# Side-chain changes in a minibinder against a Micromonospora flavin reductase

An arginine on a loop at the very end of the target chain stands apart from the rest of the binding site, which is built from helices bearing small, aromatic, aliphatic and a few charged side chains. The target is a flavin reductase from Micromonospora, and the sequence may cover just one domain of it.

Target sequence: MLNERVDGDAHQPARPSWDCRACEQPWPCAPAKVCLGEAYAGNRVGLGIYMAGLYDQALTELQLWPAGDVFARFVAWTR

The binder is an 81-residue miniprotein that meets this site with two helices.

Starting binder: NMSIPELVRRIAELLDLLQEIFDEPAEIRANPNPSEADEARLEELTEGVEIVRREIRRLLRALRRERRRHHHHHHHHAAFA

A model of the two together, with the target as the first chain:
């Protein structure tokens, strides 16, 4: 129980920076990607669509990032 | 007028297209001395990205609407929103 909570649910994005609250890496961080992959259980299309919605939000807050870099960060890894 | 499966499929296709647009002409973007033609191509690609992004946003809105309508007719919904 506690190990699963420590492994997964703490790796959530802070807004507007989109840095991970737990490890301070750009979200989605590696632990967050593991948790999302497990939550979607091989449904890559569904995961991609979920992340596309977050990408759309993040573009308004990460305006100093090149648009292709934001796409790669949020969406490309789900392919 | 599009079904949930059709919307999901179309959004996935546009995400693939957007990936291809971002991957296309890496050599142009790496060139420190771009020609006038290279600059025009980069403008075309930038415009293409915005067109595809607008369509994805439109379809995401349509998908959310259809999921709300489908949820109203059923008391179940998928594990993801």
């Amino acid at each position: 129980m506690l190990n699963e909570r420590v492994d997964g649910d703490a790796h959530q994005p802070a807004r507007p920076s989109w840095d991970c609250r737990a490890c301070e890496q750009p979200w989605p961080c590696a632990p967050a990607k593991v948790c999302l992959g497990e939550a979607y259980a091989g449904n890559r299309v569904g995961l991609g669509i979920y992340m596309a919605g977050l990408y759309d939000q993040a573009l308004t807050e990460l305006q100093l990032w090149p648009a292709g870099d934001v796409f790669a960060r949020f969406v490309a890894w789900t392919r | 007028n599009m079904s949930i499966p059709e919307l999901v499929r179309r959004i996935a296709e546009l995400l693939d297209l957007l990936q291809e647009i971002f991957d296309e002409p890496a050599e142009i973007r790496a060139n420190p001395n771009p020609s006038e033609a290279d600059e025009a191509r980069l403008e075309e690609l930038t415009e293409g990205v915005e067109i595809v992004r607008r369509e994805i946003r439109r379809l995401l809105r349509a998908l959310r609407r259809e999921r709300r309508r489908h949820h109203h007719h059923h008391h179940h919904h998928a594990a993801f929103a």

All structures here are computed, so every effect on binding is a prediction and none is a measurement. Each variant is compared with the parent, meaning the best design up to that point, and a change is carried forward only where stated.

## Q19I

Binder Q19, on helix 1, lies against target F71 and R79. Replacing it with isoleucine is predicted to diminish binding. I19 keeps both neighbors and adds target A76, while binder A12 gains contact with target V45 and binder L15 with target G48 and I49. However, the salt bridge from binder D16 to target R79 disappears. The branched side chain may seat the helix less well despite the added packing.

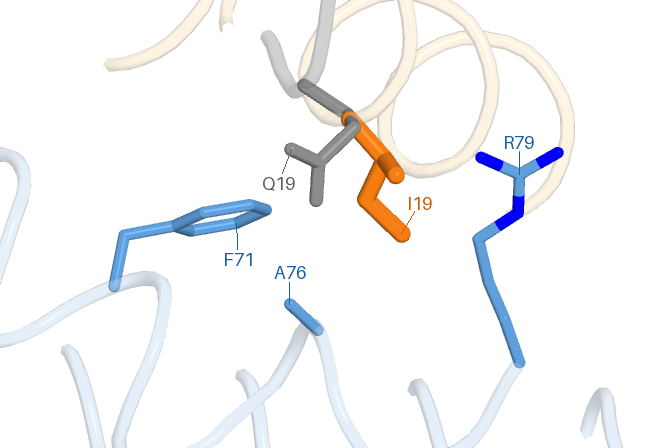
Q19I beside target F71, A76 and R79, with the old side chain in gray, the new one in orange and target residues in blue. Only one of the repeated predictions is pictured each time, with dashes for its possible hydrogen bonds; the text follows the consensus of the predictions, so the two can differ.

## R57Y

On helix 2, binder R57 forms a salt bridge with target D56. With tyrosine in its place, computed binding goes down sharply, and the variant cannot be placed reliably on the target. A neutral ring cannot reproduce the charge pair, which probably helps anchor this helix.

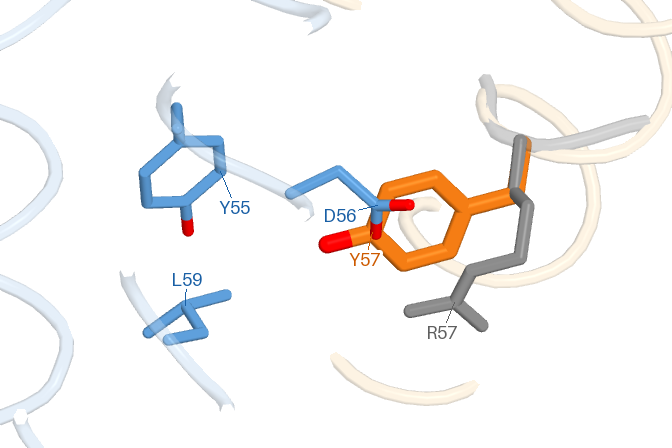
R57Y overlaid on the parent's pose, with target Y55, D56 and L59.

## L15S

Binder L15 extends from the middle of helix 1 onto target A52 and V75. The change to serine is strongly disfavored by the calculation, and no dependable binding arrangement emerges. Short, polar serine likely leaves bare a nonpolar patch that leucine covers.

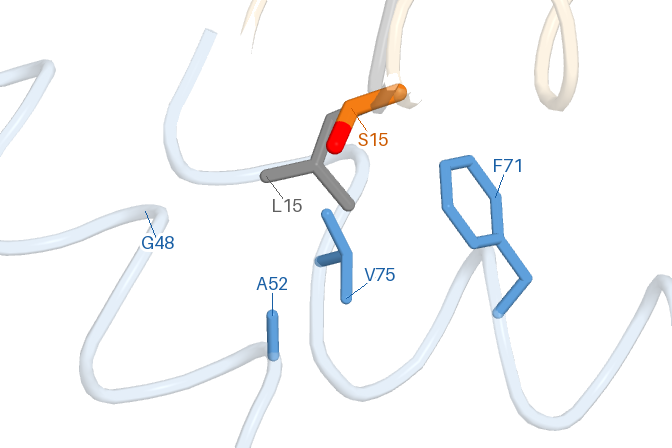
L15S overlaid on the parent's pose, among target G48, A52, F71 and V75.

## F22M

Methionine replaces binder F22, whose ring rests on target A67, G68 and F71. The variant is predicted to bind much worse, and its position on the target is uncertain. Alanine and glycine leave a shallow surface that a flat, rigid ring plausibly covers better than a flexible chain does.

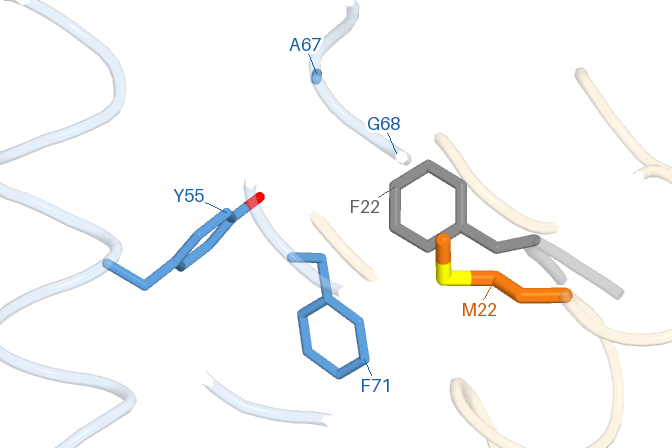
F22M with target Y55, A67, G68 and F71.

## F22W

The same binder phenylalanine, over target A67, G68 and F71, now becomes tryptophan. The modelled interface deteriorates severely, leaving no trustworthy pose. Aromatic character alone appears insufficient, and the larger double ring may not fit where the phenyl ring sits.

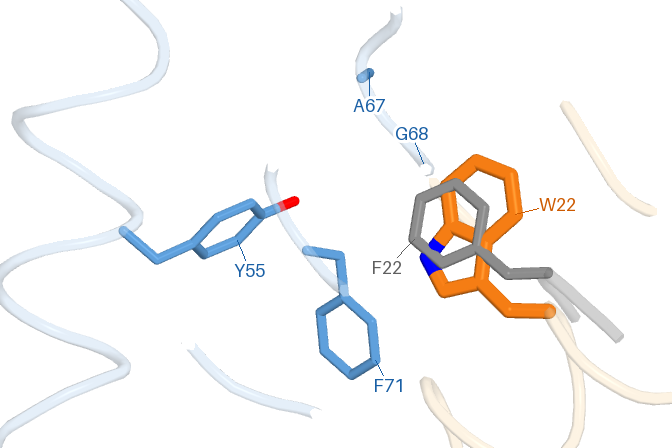
F22W with target Y55, A67, G68 and F71.

## L15N

Asparagine, similar to leucine in size, takes the place of binder L15 against target A52 and V75. Computed binding falls steeply, and the model does not settle on a reliable complex. Taken with serine, this suggests that the position needs nonpolar character, since burying an amide without hydrogen-bond partners is costly.

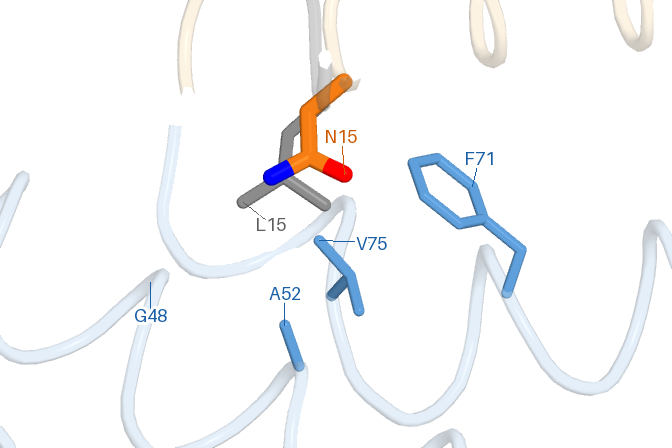
L15N overlaid on the parent's pose, among target G48, A52, F71 and V75.

## A12D

Binder A12, on helix 1, only grazes target V45. Changing it to aspartate is predicted to boost binding. D12 sits against V45 and engages target R79 through a salt bridge and a backbone hydrogen bond. The gain likely comes from putting a negative charge within reach of the loop arginine. A12D is carried forward, and this variant becomes the parent.

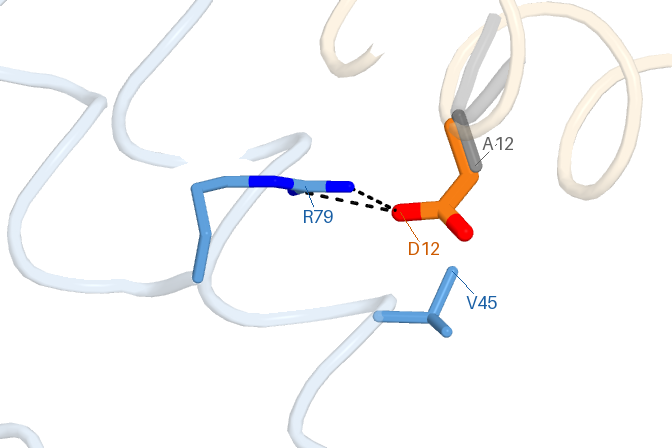
A12D with target V45 and R79.

## L18I

Binder L18, which leans on target F71 from helix 1, is exchanged for its isomer isoleucine. The calculation disfavors the change. I18 still touches F71, so the contacts do not explain the result. Branching nearer the backbone may suit the helix, or the fit against the ring, less well.

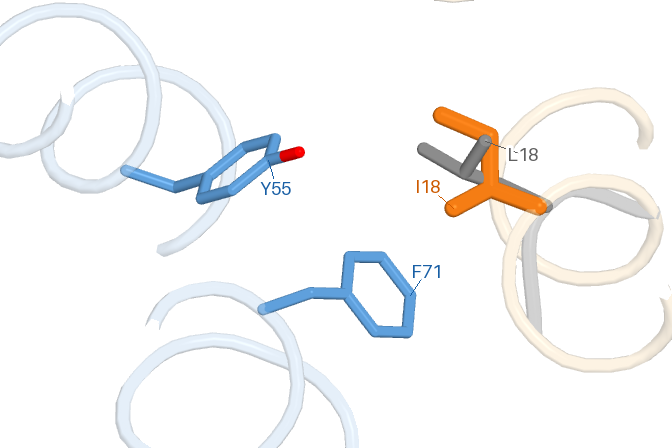
L18I with target Y55 and F71.

## A81F

The binder's last residue, A81, lies in a loop and has no lasting contact with the target. Phenylalanine here leaves computed binding essentially unchanged. F81 finds no stable partner either, presumably because it is too far from the site, and the parent keeps alanine.

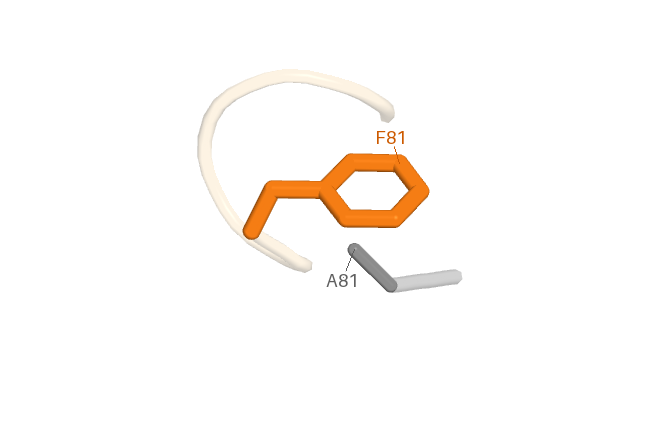
A81F with the parent binder overlaid on the new pose and no target residue near enough to draw.

## L15F

Phenylalanine brings a larger nonpolar group to binder position 15, where leucine contacts target A52 and V75. This change is predicted to diminish binding greatly. The variant has no well-defined pose, which suggests that size and shape matter here as well as hydrophobicity. The ring may hold helix 1 away from the target.

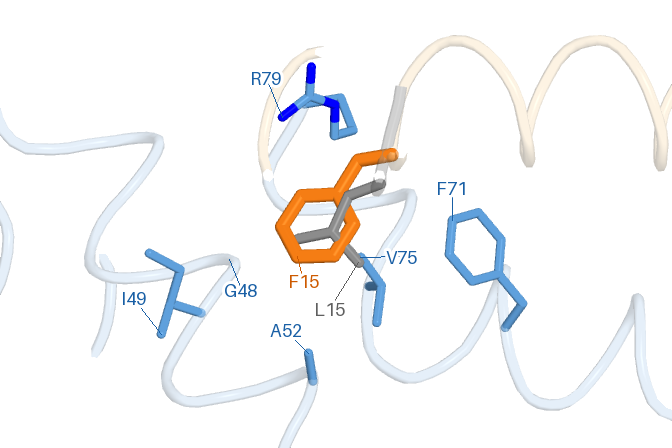
L15F among target G48, I49, A52, F71, V75 and R79.

## D12G

Glycine removes the side chain of binder D12, the residue that touches target V45 and pairs with target R79. The modelled interface deteriorates markedly. G12 only brushes R79, without the salt bridge, the hydrogen bond or the V45 contact. These losses probably account for the drop, perhaps compounded by glycine's tendency to loosen a helix. D12 stays.

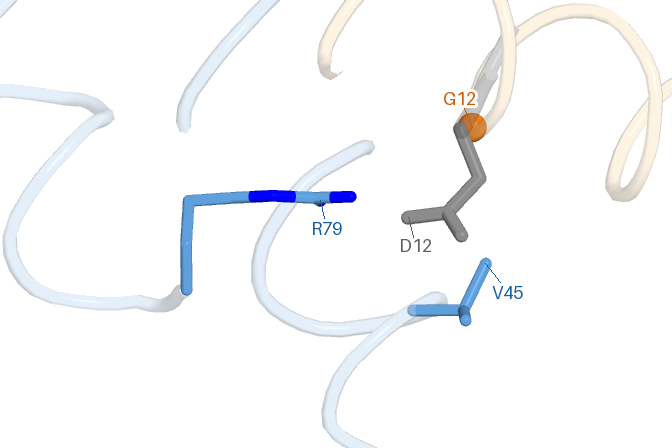
D12G with target V45 and R79.

## D16W

Binder D16, one helical turn from D12, also forms a salt bridge with target R79. The tryptophan variant is predicted to bind about as well as the parent. W16 lies against R79 in place of the charge pair, and binder D12 loses its backbone hydrogen bond to that arginine. Packing of the ring may offset these losses while D12 still supplies a negative charge. The change is not retained.

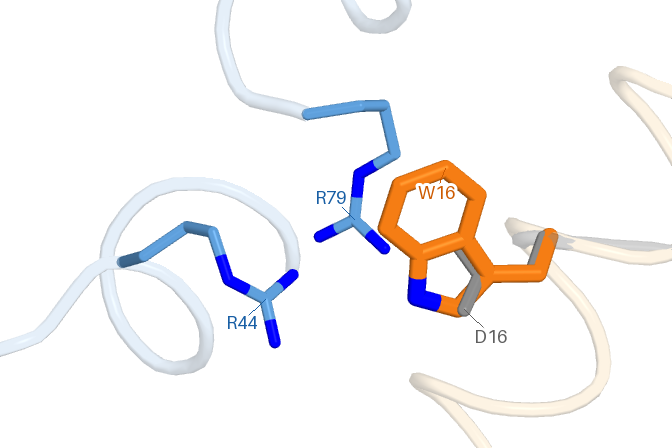
D16W with target R44 and R79.

## L18Y

Tyrosine replaces binder L18 next to target F71. Computed binding goes down substantially. Y18 still reaches F71, but the binder shifts. Binder L15 trades target A52 for G48, and binder R53 and I56 move onto F71 as binder Q19 leaves it. The backbone hydrogen bond between binder D12 and target R79 is also lost. The bulkier ring seems to displace the binder, and together with isoleucine it points to a preference for leucine's shape.

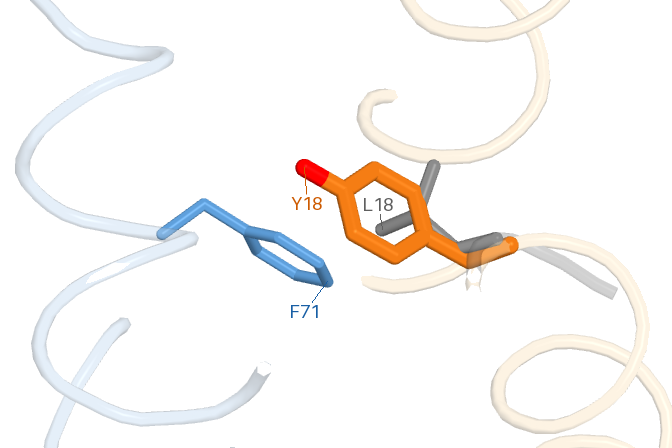
L18Y beside target F71, with the parent binder overlaid on the new pose.

## F22W in the presence of D12

Tryptophan again replaces binder F22 on target A67, G68 and F71, this time in a parent carrying D12. The variant is strongly disfavored by the calculation. Here a pose can be read, with W22 touching target G68 and A72 but no longer A67 or F71. Binder V8 comes away from target I49, and binder D12 loses its backbone hydrogen bond to target R79. A poor fit of the larger ring apparently disturbs contacts far along helix 1.

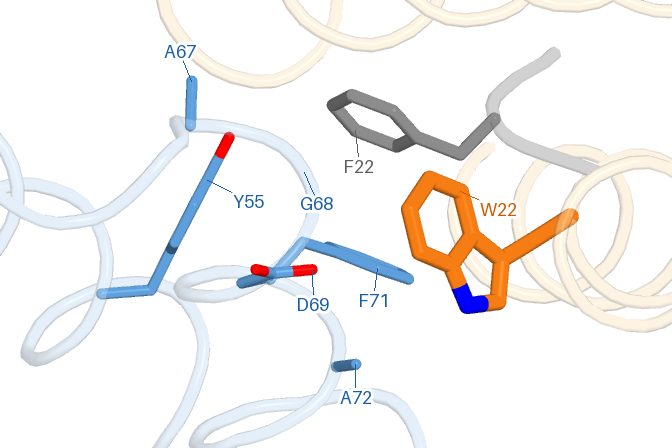
F22W with target Y55, A67, G68, D69, F71 and A72.

## L15Y

Binder L15, seated on target A52 and V75, becomes tyrosine. The variant is predicted to bind far worse, and its placement is unreliable. Tyrosine combines bulk with a polar hydroxyl. Serine, asparagine, phenylalanine and tyrosine together suggest a snug, nonpolar space that matches leucine closely.

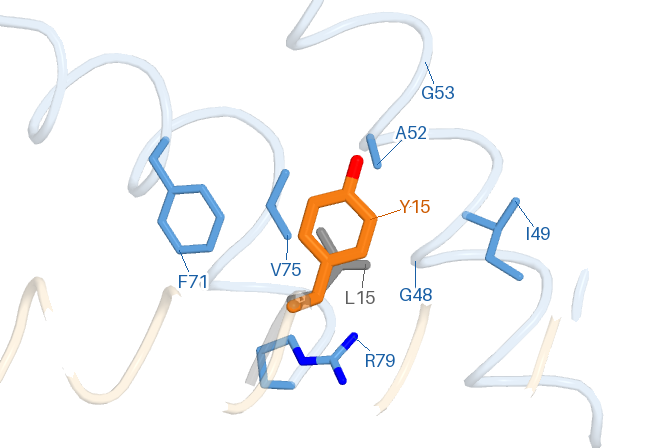
L15Y overlaid on the parent's pose, among target G48, I49, A52, G53, F71, V75 and R79.

## R53Q

In the parent, binder R53 on helix 2 lies along target Y55 and L59. With glutamine there, the modelled interface improves. Q53 gives up L59 but stays against Y55 and forms a hydrogen bond to it, and binder L18 now contacts Y55 too. The shorter, neutral side chain probably suits the tyrosine better and may leave room for L18 to approach. R53Q joins A12D in the parent.

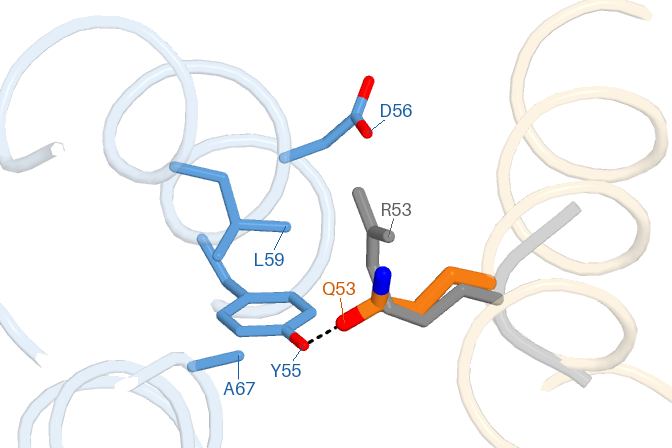
R53Q with target Y55, D56, L59 and A67.

## V8K

Lysine replaces binder V8, which touches target I49 from the early part of helix 1. Computed binding holds roughly steady. K8 maintains the contact, probably through the hydrocarbon part of its side chain while the charged tip stays in solvent. The parent keeps valine.

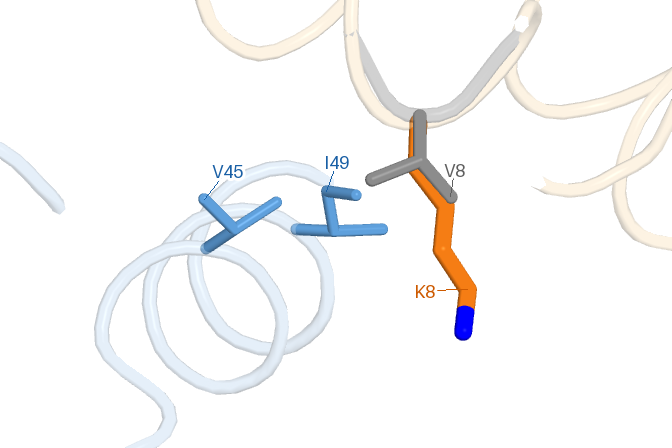
V8K with target V45 and I49.

## A12D with R53Q

The best design overall differs from the start by A12D and R53Q. It is predicted to bind far better than the starting binder, and its interface is modelled with confidence. In this complex, binder D12 forms a salt bridge with target R44 as well as R79.

Final binder: NMSIPELVRRIDELLDLLQEIFDEPAEIRANPNPSEADEARLEELTEGVEIVQREIRRLLRALRRERRRHHHHHHHHAAFA

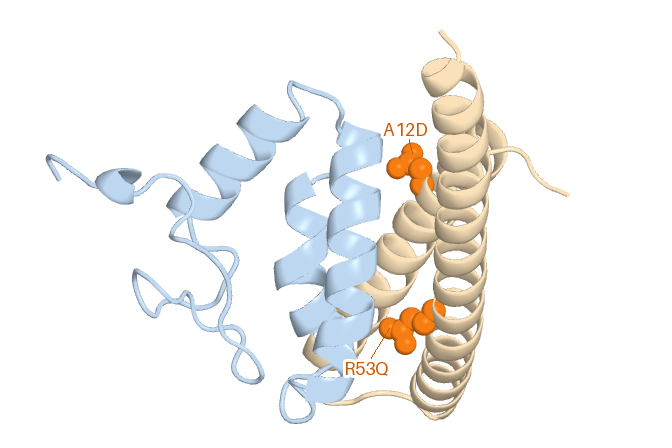
The whole final complex, with the target in pale blue, the binder in pale orange and the changed side chains, D12 and Q53, as orange spheres.

## What the predictions favor at this site

The predictions favor a closely fitted nonpolar face on binder helix 1, with L15 on target A52 and V75, L18 on target Y55 and F71, and F22 over target A67, G68 and F71. They argue against polar or aromatic replacements at 15, isoleucine or tyrosine at 18, and methionine or tryptophan at 22. Beside this core, binder Q19 is preferred to isoleucine, so added nonpolar contact is no guarantee of better computed binding. Binder V8 and I11 extend the face onto target I49, although I11 is untested.

Around the core, the calculation favors polar side chains matched to specific partners. These are aspartate at binder position 12 for target R44 and R79, glutamine at 53 for target Y55, and arginine at 57 for target D56. Glycine at 12 and tyrosine at 57 each remove a paired charge and carry a large predicted cost. Lysine at 8, tryptophan at 16 and phenylalanine at 81 are tolerated without predicted gain. The favored binder keeps its leucine and phenylalanine core intact and complements the charges and hydrogen-bonding groups that border it.